# Nanobody substitutions against a Nematocida mRNA-capping enzyme

The target is the mRNA-capping enzyme subunit beta from Nematocida, possibly a single domain of it. The site spans several strands, adjoining loops and a short helical stretch, mixing charged and hydrophobic side chains. All structures and binding effects described here are computed estimates, untested by experiment.

Target sequence: MELEKTSEKNPHLIQILRKGLPDKLSSNMEIEIRFGTLMDKATQKRLSIKMLHPCIMERSDTLWFEASVTENDFTQMKKYFSTMFKDSEEKLIIDTLLKGIRRSEVREINGESVRVDPVIIKKKKLFFLDIFCPFSKYDMRISVCEEIVQKDTFGMQQVQGNIREKKRTTYTHPLFVVDVTEVNSGKESADIKYFTPSYEIEIEANNKTYEKDVFINIVNNSIDAIRQALKHR

Starting nanobody: DVQLQASGGGSVQAGGSLRLSCVASQNLTNRFILGWYRQVPGSQRERVALIKRASPVYAGSVEGRFTISRDNAKNSIYLQMNNLKPEDSAVYYCRAEYFKSYWGQGTQVTVSS

Predicted complex (target, then binder):
Amino acid sequence: MELEKTSEKNPHLIQILRKGLPDKLSSNMEIEIRFGTLMDKATQKRLSIKMLHPCIMERSDTLWFEASVTENDFTQMKKYFSTMFKDSEEKLIIDTLLKGIRRSEVREINGESVRVDPVIIKKKKLFFLDIFCPFSKYDMRISVCEEIVQKDTFGMQQVQGNIREKKRTTYTHPLFVVDVTEVNSGKESADIKYFTPSYEIEIEANNKTYEKDVFINIVNNSIDAIRQALKHR
Amino acid sequence: DVQLQASGGGSVQAGGSLRLSCVASQNLTNRFILGWYRQVPGSQRERVALIKRASPVYAGSVEGRFTISRDNAKNSIYLQMNNLKPEDSAVYYCRAEYFKSYWGQGTQVTVSS
């Protein structure tokens, strides 16, 4: 995938991102772009303001970010990414969440998968930036998090809590990966019968090759990618 | 497919040290969960150490004595084993896990009292 040069697009956004993003990522950090909508608590709808260009939103108690896309858009965005990458990988991830701790298991989708030993992870949120994207159906959240594997991985055989079943397709580029995930959420039981489906599109930078200006270029191209993937048919 | 080749096993007296190495045929990105397991004949394979990114964790029986590390430039996983005990004798297997599990062929560690 060839990245378009960024110096001529969204100059104000680029300036703010250059100041707000980290210069370096530590080994435990991940930085990702999550597609979704900036929601207005008063209207319960996507923020409705007239802007001429994408802008970073100040943190506000009147807004929240809904990190999901519609099922139809998910399908179209998945098709778009599948045309841009030669290969993809799919996996089933079972997350059990309890009190800010995640027990994570990975299985192969094809039914012949060997159950992978669970790992218990705490995800610490360090920083986020919300970008309102006029002329686009979706907004973006840039998140920087730290993941820490917990010692309970070796002690605890079972963690009971809310279950998130994730069917994830991953498209890999040297500088980033695109995760396209269908999530079914339910209560922990012998059978996952109660689910709330959601559809998540995320771009995670390669931590080892992270450079701020490269990541800003990825962000800028992501705004255009949404428009390209979702052209009306 | 990722192929893993384990080495560094051998015989050592109690109190000694060994360093196991595991070389991968492909890039082990920070999205992999990397680990070392061990198996005594007739027993199930048990987890000894895991690392995701730079976050290591250990089984209680080896904590403080073993250190797992990774060198992404060399596509390698290491297990530094200090103050070895006879009960540490086993075949040690490295594991790399992302969309599925990949296992090394094993390397024998024998600790004599």

Numbering is sequential along each chain rather than by an antibody scheme. Each round modifies the template, the best design so far, and is judged against it. Substituted residues always belong to the nanobody.

## Round 1: F32W, V57A and F99N

Phe32 in CDR1 has no steady target contact, Val57 in CDR2 rests against target Val149 and Phe154, and Phe99 in CDR3 meets target Glu89 and Lys91. The variant is predicted to bind far more tightly and becomes the template. Trp32 still lacks a steady partner, Ala57 keeps both contacts, and Asn99 only skims the target. Nanobody Leu50 now reaches Val149, perhaps helped by the smaller alanine, but no single substitution can be credited.

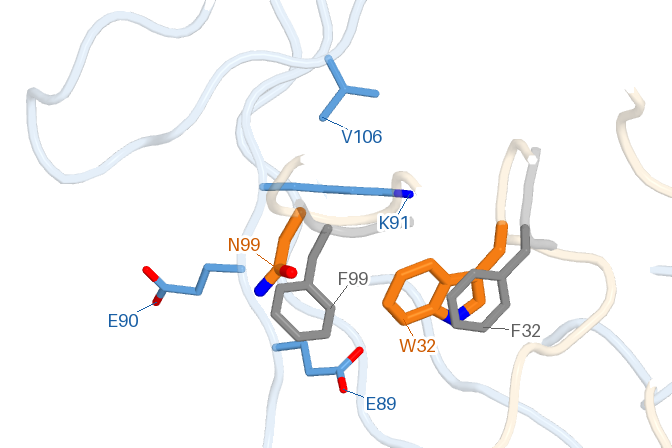
F99N and F32W with target Glu89, Glu90, Lys91 and Val106; old side chains are gray, new ones orange and target residues blue. Each close-up shows one of several predicted models, with close polar atoms joined by dashes; the text follows the consensus of the predictions, so the two can differ.

## Round 2: L50P, A57P and S101I

Leu50 and Ala57 in CDR2 share target Val149 and Phe154, while Ser101 in CDR3 grazes target Glu108. Far weaker binding is predicted, with no reliable placement of the nanobody. Prolines restrict the backbone and may distort the surface facing this hydrophobic patch, although the three effects cannot be separated.

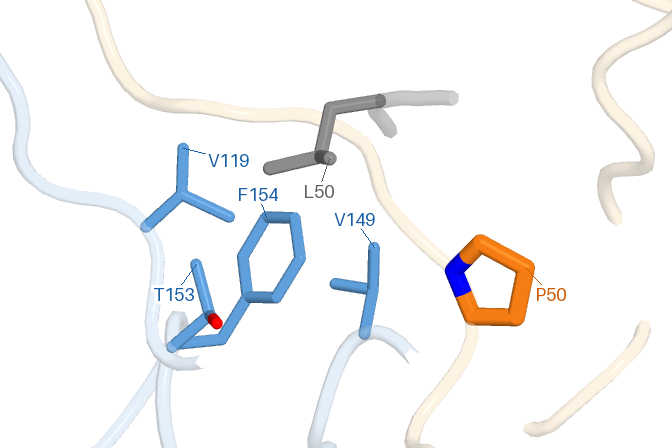
L50P superposed on the template's pose, with target Val119, Val149, Thr153 and Phe154.

## Round 3: R31K

Arg31 in CDR1 forms salt bridges with target Asp179 and Glu204, touches Val177 and lies near the like-charged Arg168. The variant is predicted to bind more weakly. Lysine keeps both bridges and the valine contact, so the contacts explain little, though nanobody Arg47 loses a hydrogen bond to the target's Thr153 backbone. Arginine's broader charged group may span two carboxylates better.

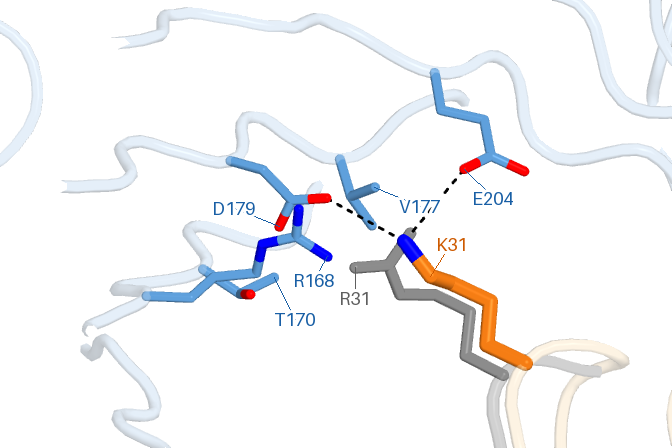
R31K with target Arg168, Val177, Asp179 and Glu204.

## Round 4: A57L

Ala57 sits against target Val149 and Phe154. With leucine, the nanobody is expected to bind far more weakly. Leu57 touches Val149, Gln150 and Lys151 but not Phe154, and framework Arg47 trades its hydrogen bonds to the target backbone for a salt bridge with Asp117. The larger side chain probably shifts this edge of the interface.

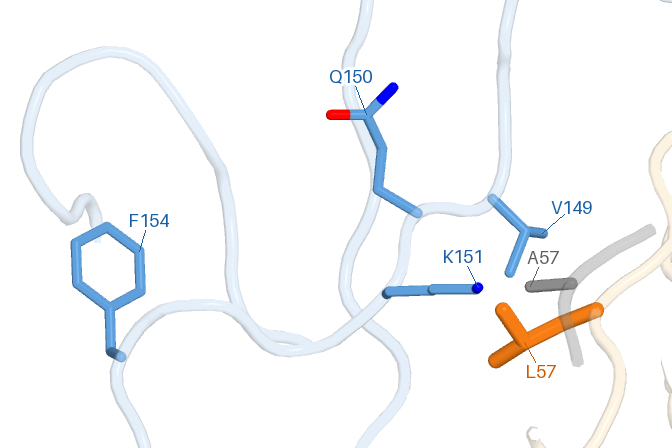
A57L with target Val149, Gln150, Lys151 and Phe154.

## Round 5: R31I and I33V

In CDR1, Arg31 pairs with target Asp179 and Glu204, and Ile33 contacts target Val119. This variant is predicted to bind far more weakly and has no dependable docked structure. Isoleucine cannot form salt bridges, a plausible cause, though the shorter valine may contribute.

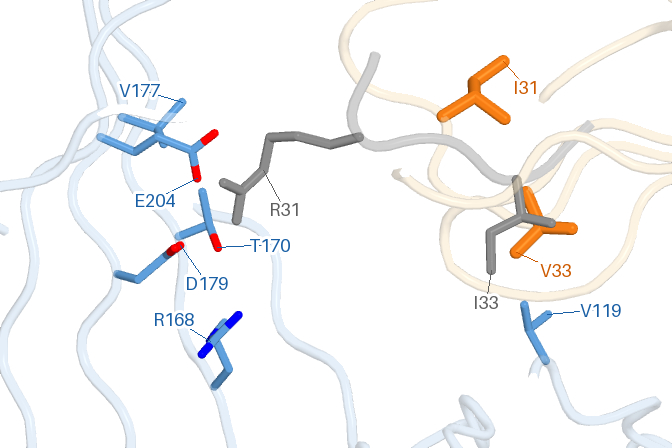
R31I and I33V superposed on the template's pose, with target Val119, Asp179 and Glu204.

## Round 6: R53F

Arg53 in CDR2 touches target Asn28 and forms salt bridges with Glu30, Glu147 and Glu204. Predicted binding is far weaker after the substitution. Phenylalanine lies against Ser27, Asn28, Glu30 and Glu147 but offers no charge. New hydrogen bonds elsewhere apparently cannot compensate for leaving this acidic cluster without its arginine.

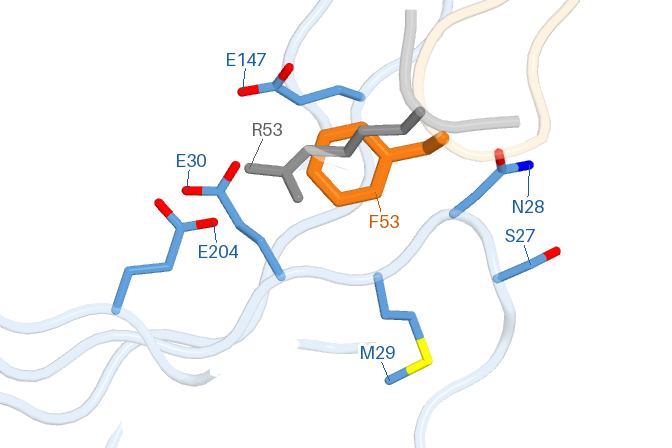
R53F with target Asn28, Glu30, Glu147 and Glu204.

## Round 7: I33W

Ile33 makes a hydrophobic contact with target Val119. The tryptophan variant is predicted to bind far more weakly. Its placement is uncertain, but the indole ring is probably too bulky for the space.

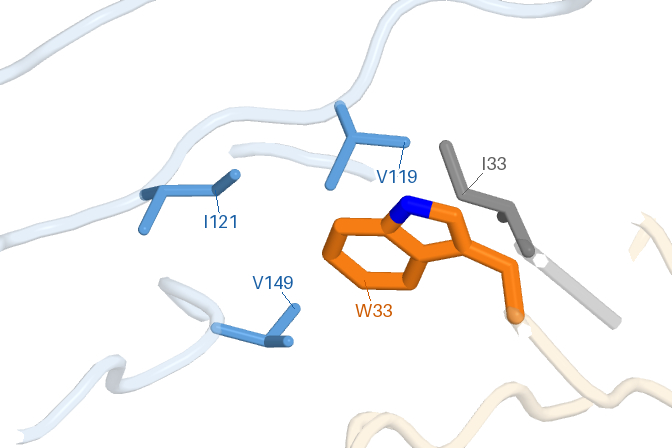
I33W with target Val119, Ile121 and Val149.

## Round 8: E97Q

Glu97 in CDR3 only brushes target Val106. The variant is predicted to bind more tightly and becomes the template. Glutamine's contact is equally faint, so contacts do not explain the gain. Removing a negative charge may help against a site rich in carboxylates.

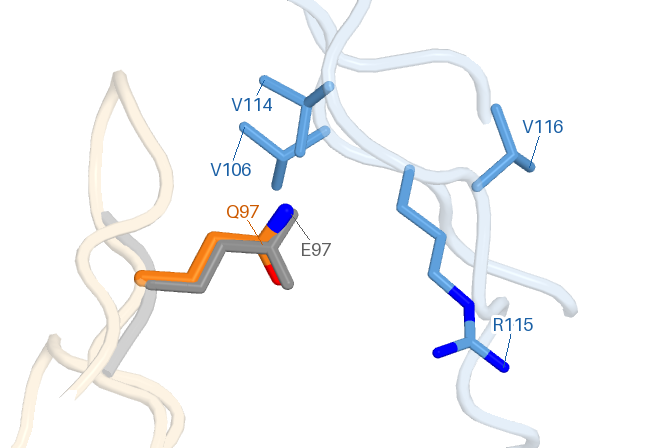
E97Q with target Val106, Val114, Arg115 and Val116.

## Round 9: Y58H and R95E

Tyr58 in CDR2 grazes target Phe154, while Arg95 in CDR3 forms a salt bridge with target Asp117 and a hydrogen bond to the Arg115 backbone. Tighter binding is predicted, and both substitutions enter the template. His58 remains peripheral and Glu95 has no steady partner. However, Gln97 now touches target Val116 and hydrogen-bonds to the Asp117 backbone, and Leu50 reaches target Thr153. This rearrangement may outweigh the lost bridge, though neither substitution is tested alone.

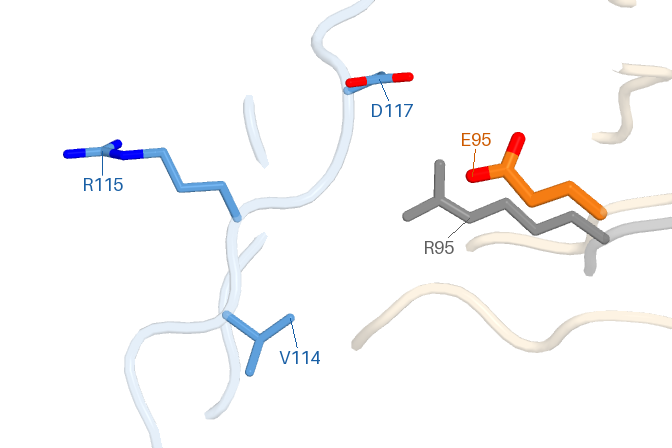
R95E with target Val114, Arg115 and Asp117.

## Round 10: R31K and L50R

Arg31 pairs with target Asp179 and Glu204, and Leu50 nestles among target Val119, Val149, Thr153 and Phe154. The variant is expected to bind far more weakly, and no credible pose emerges. R31K alone was unfavorable in round 3, and burying arginine in a largely nonpolar patch probably adds to the cost.

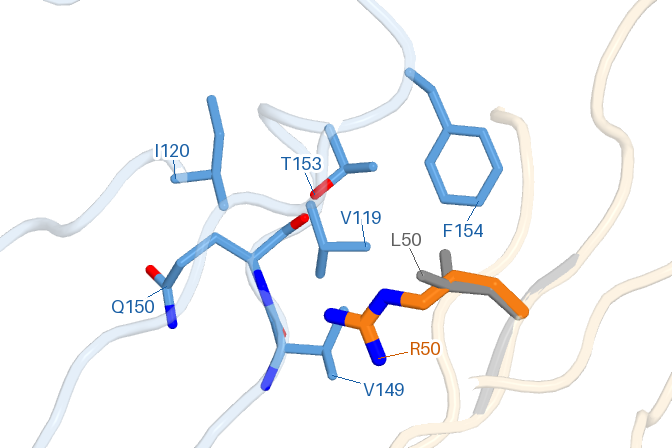
L50R superposed on the template's pose, with target Val119, Val149, Thr153 and Phe154.

## Round 11: H58Y and Y98S

His58 lightly touches target Phe154. Tyr98 in CDR3 lies against target Glu89 and Lys91, hydrogen-bonding to the former. Together, the substitutions are predicted to make binding far weaker. The restored Tyr58 stays peripheral, Ser98 has no steady contact, and nanobody Asn99 and Lys100 lose their hold on target Glu108. The aromatic ring at 98 may position CDR3, although the reversion could also matter.

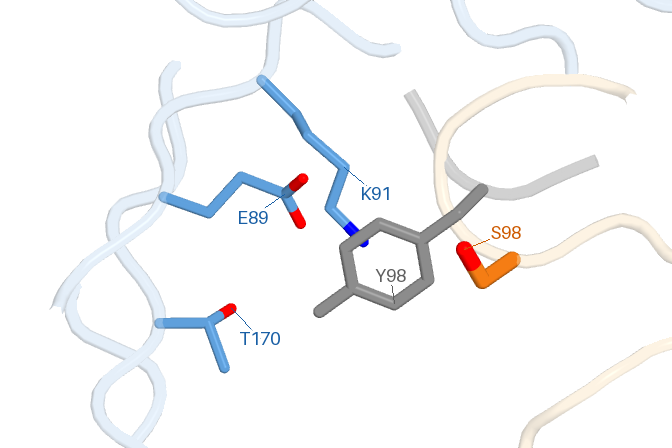
Y98S with target Glu89, Lys91 and Thr170.

## Round 12: S55K and S101T

Ser55 in CDR2 hydrogen-bonds through its backbone to target Asn28 and also bonds to the Val149 backbone; Ser101 grazes target Val116. Predicted binding is about the same, and the template is retained. The nanobody adopts a different pose, with Lys55 against target Glu30 and Asn207 and Thr101 hydrogen-bonded to the Asp117 backbone. These contacts may offset those lost, so lysine's fit in the original pose remains unclear.

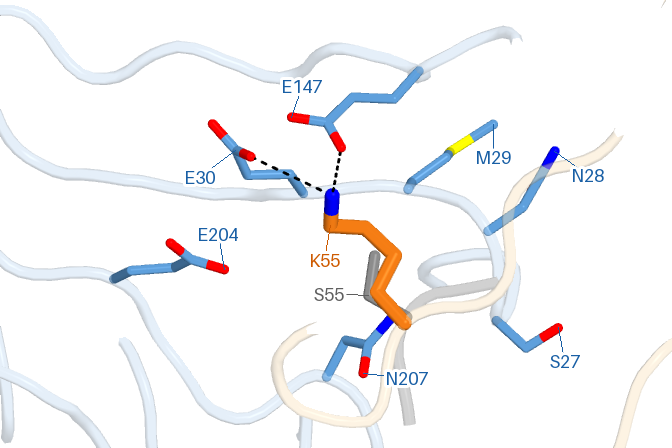
S55K with target Asn28, Glu30 and Asn207, the template superposed on the variant's pose.

## Round 13: S55K and Y98Q

Ser55 links target Asn28 and Val149, while Tyr98 engages target Glu89 and Lys91. This pairing is predicted to bind far more weakly. Lys55 gains a salt bridge with target Glu146 but lacks serine's hydrogen bonds. Gln98 only skims Lys91, and CDR3 again loses contacts with Glu108. The parallel with round 11 implicates tyrosine's removal without isolating it.

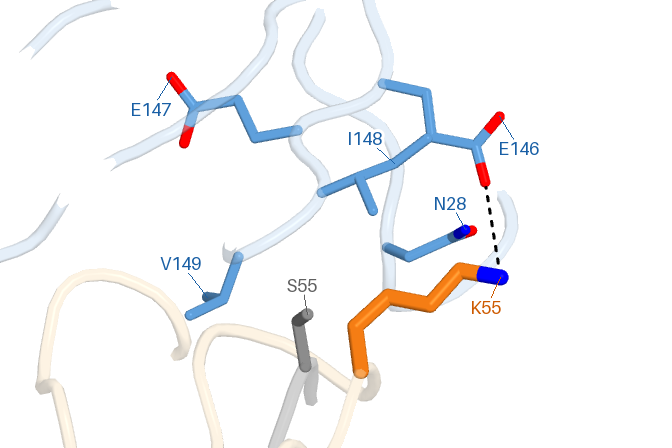
S55K with target Asn28, Glu146, Glu147 and Val149.

## Round 14: A54E and S55G

In CDR2, Ala54 touches target Ser27, and both it and Ser55 make backbone hydrogen bonds to target Asn28. Far weaker binding is predicted, without a trustworthy pose. Glutamate may be repelled by nearby target carboxylates, while glycine removes serine's hydroxyl and may loosen the loop.

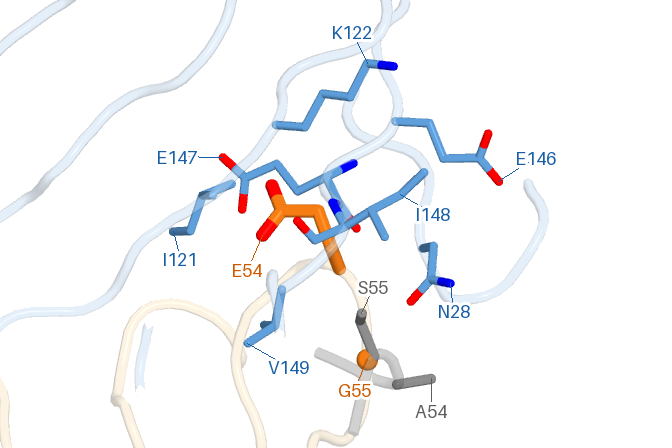
A54E and S55G superposed on the template's pose, with target Asn28, Glu146, Glu147 and Val149.

## The resulting design

The best design comes from round 9 and carries F32W, V57A, Y58H, R95E, E97Q and F99N. It has a confidently modeled interface and is predicted to bind far more tightly than the starting nanobody.

Final sequence: DVQLQASGGGSVQAGGSLRLSCVASQNLTNRWILGWYRQVPGSQRERVALIKRASPAHAGSVEGRFTISRDNAKNSIYLQMNNLKPEDSAVYYCEAQYNKSYWGQGTQVTVSS

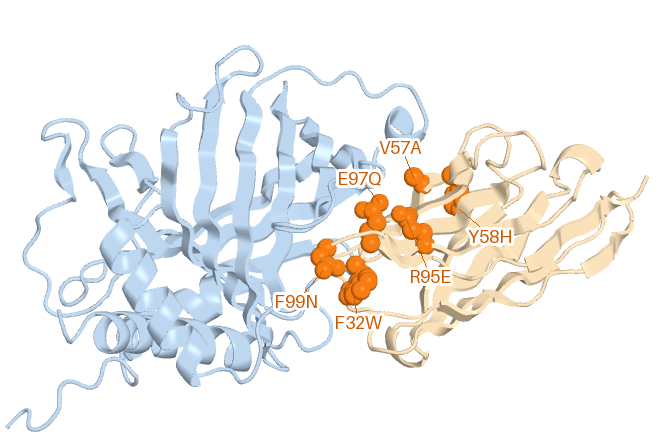
The final complex, with the target pale blue, the nanobody pale orange and side chains differing from the start as orange spheres.

## What the target wants from a binder

The predictions favor arginine at nanobody positions 31 and 53, facing target Asp179, Glu204 and Glu30. Against the hydrophobic patch of target Val119, Val149 and Phe154, they favor closely sized aliphatic residues: Ile33, Leu50 and a small Ala57. Compact Ala54 and Ser55 appear to suit the target's Asn28 loop. In CDR3, neutral Gln97 is preferred to glutamate, and Tyr98 appears to support the contacts with target Glu89, Lys91 and Glu108.

The predictions discourage extra bulk at 33 or 57 and the replacement of either arginine, even by lysine at 31. On evidence from combined substitutions only, they also discourage proline or charge in the hydrophobic patch, an acid at 54 and loss of the ring at 98.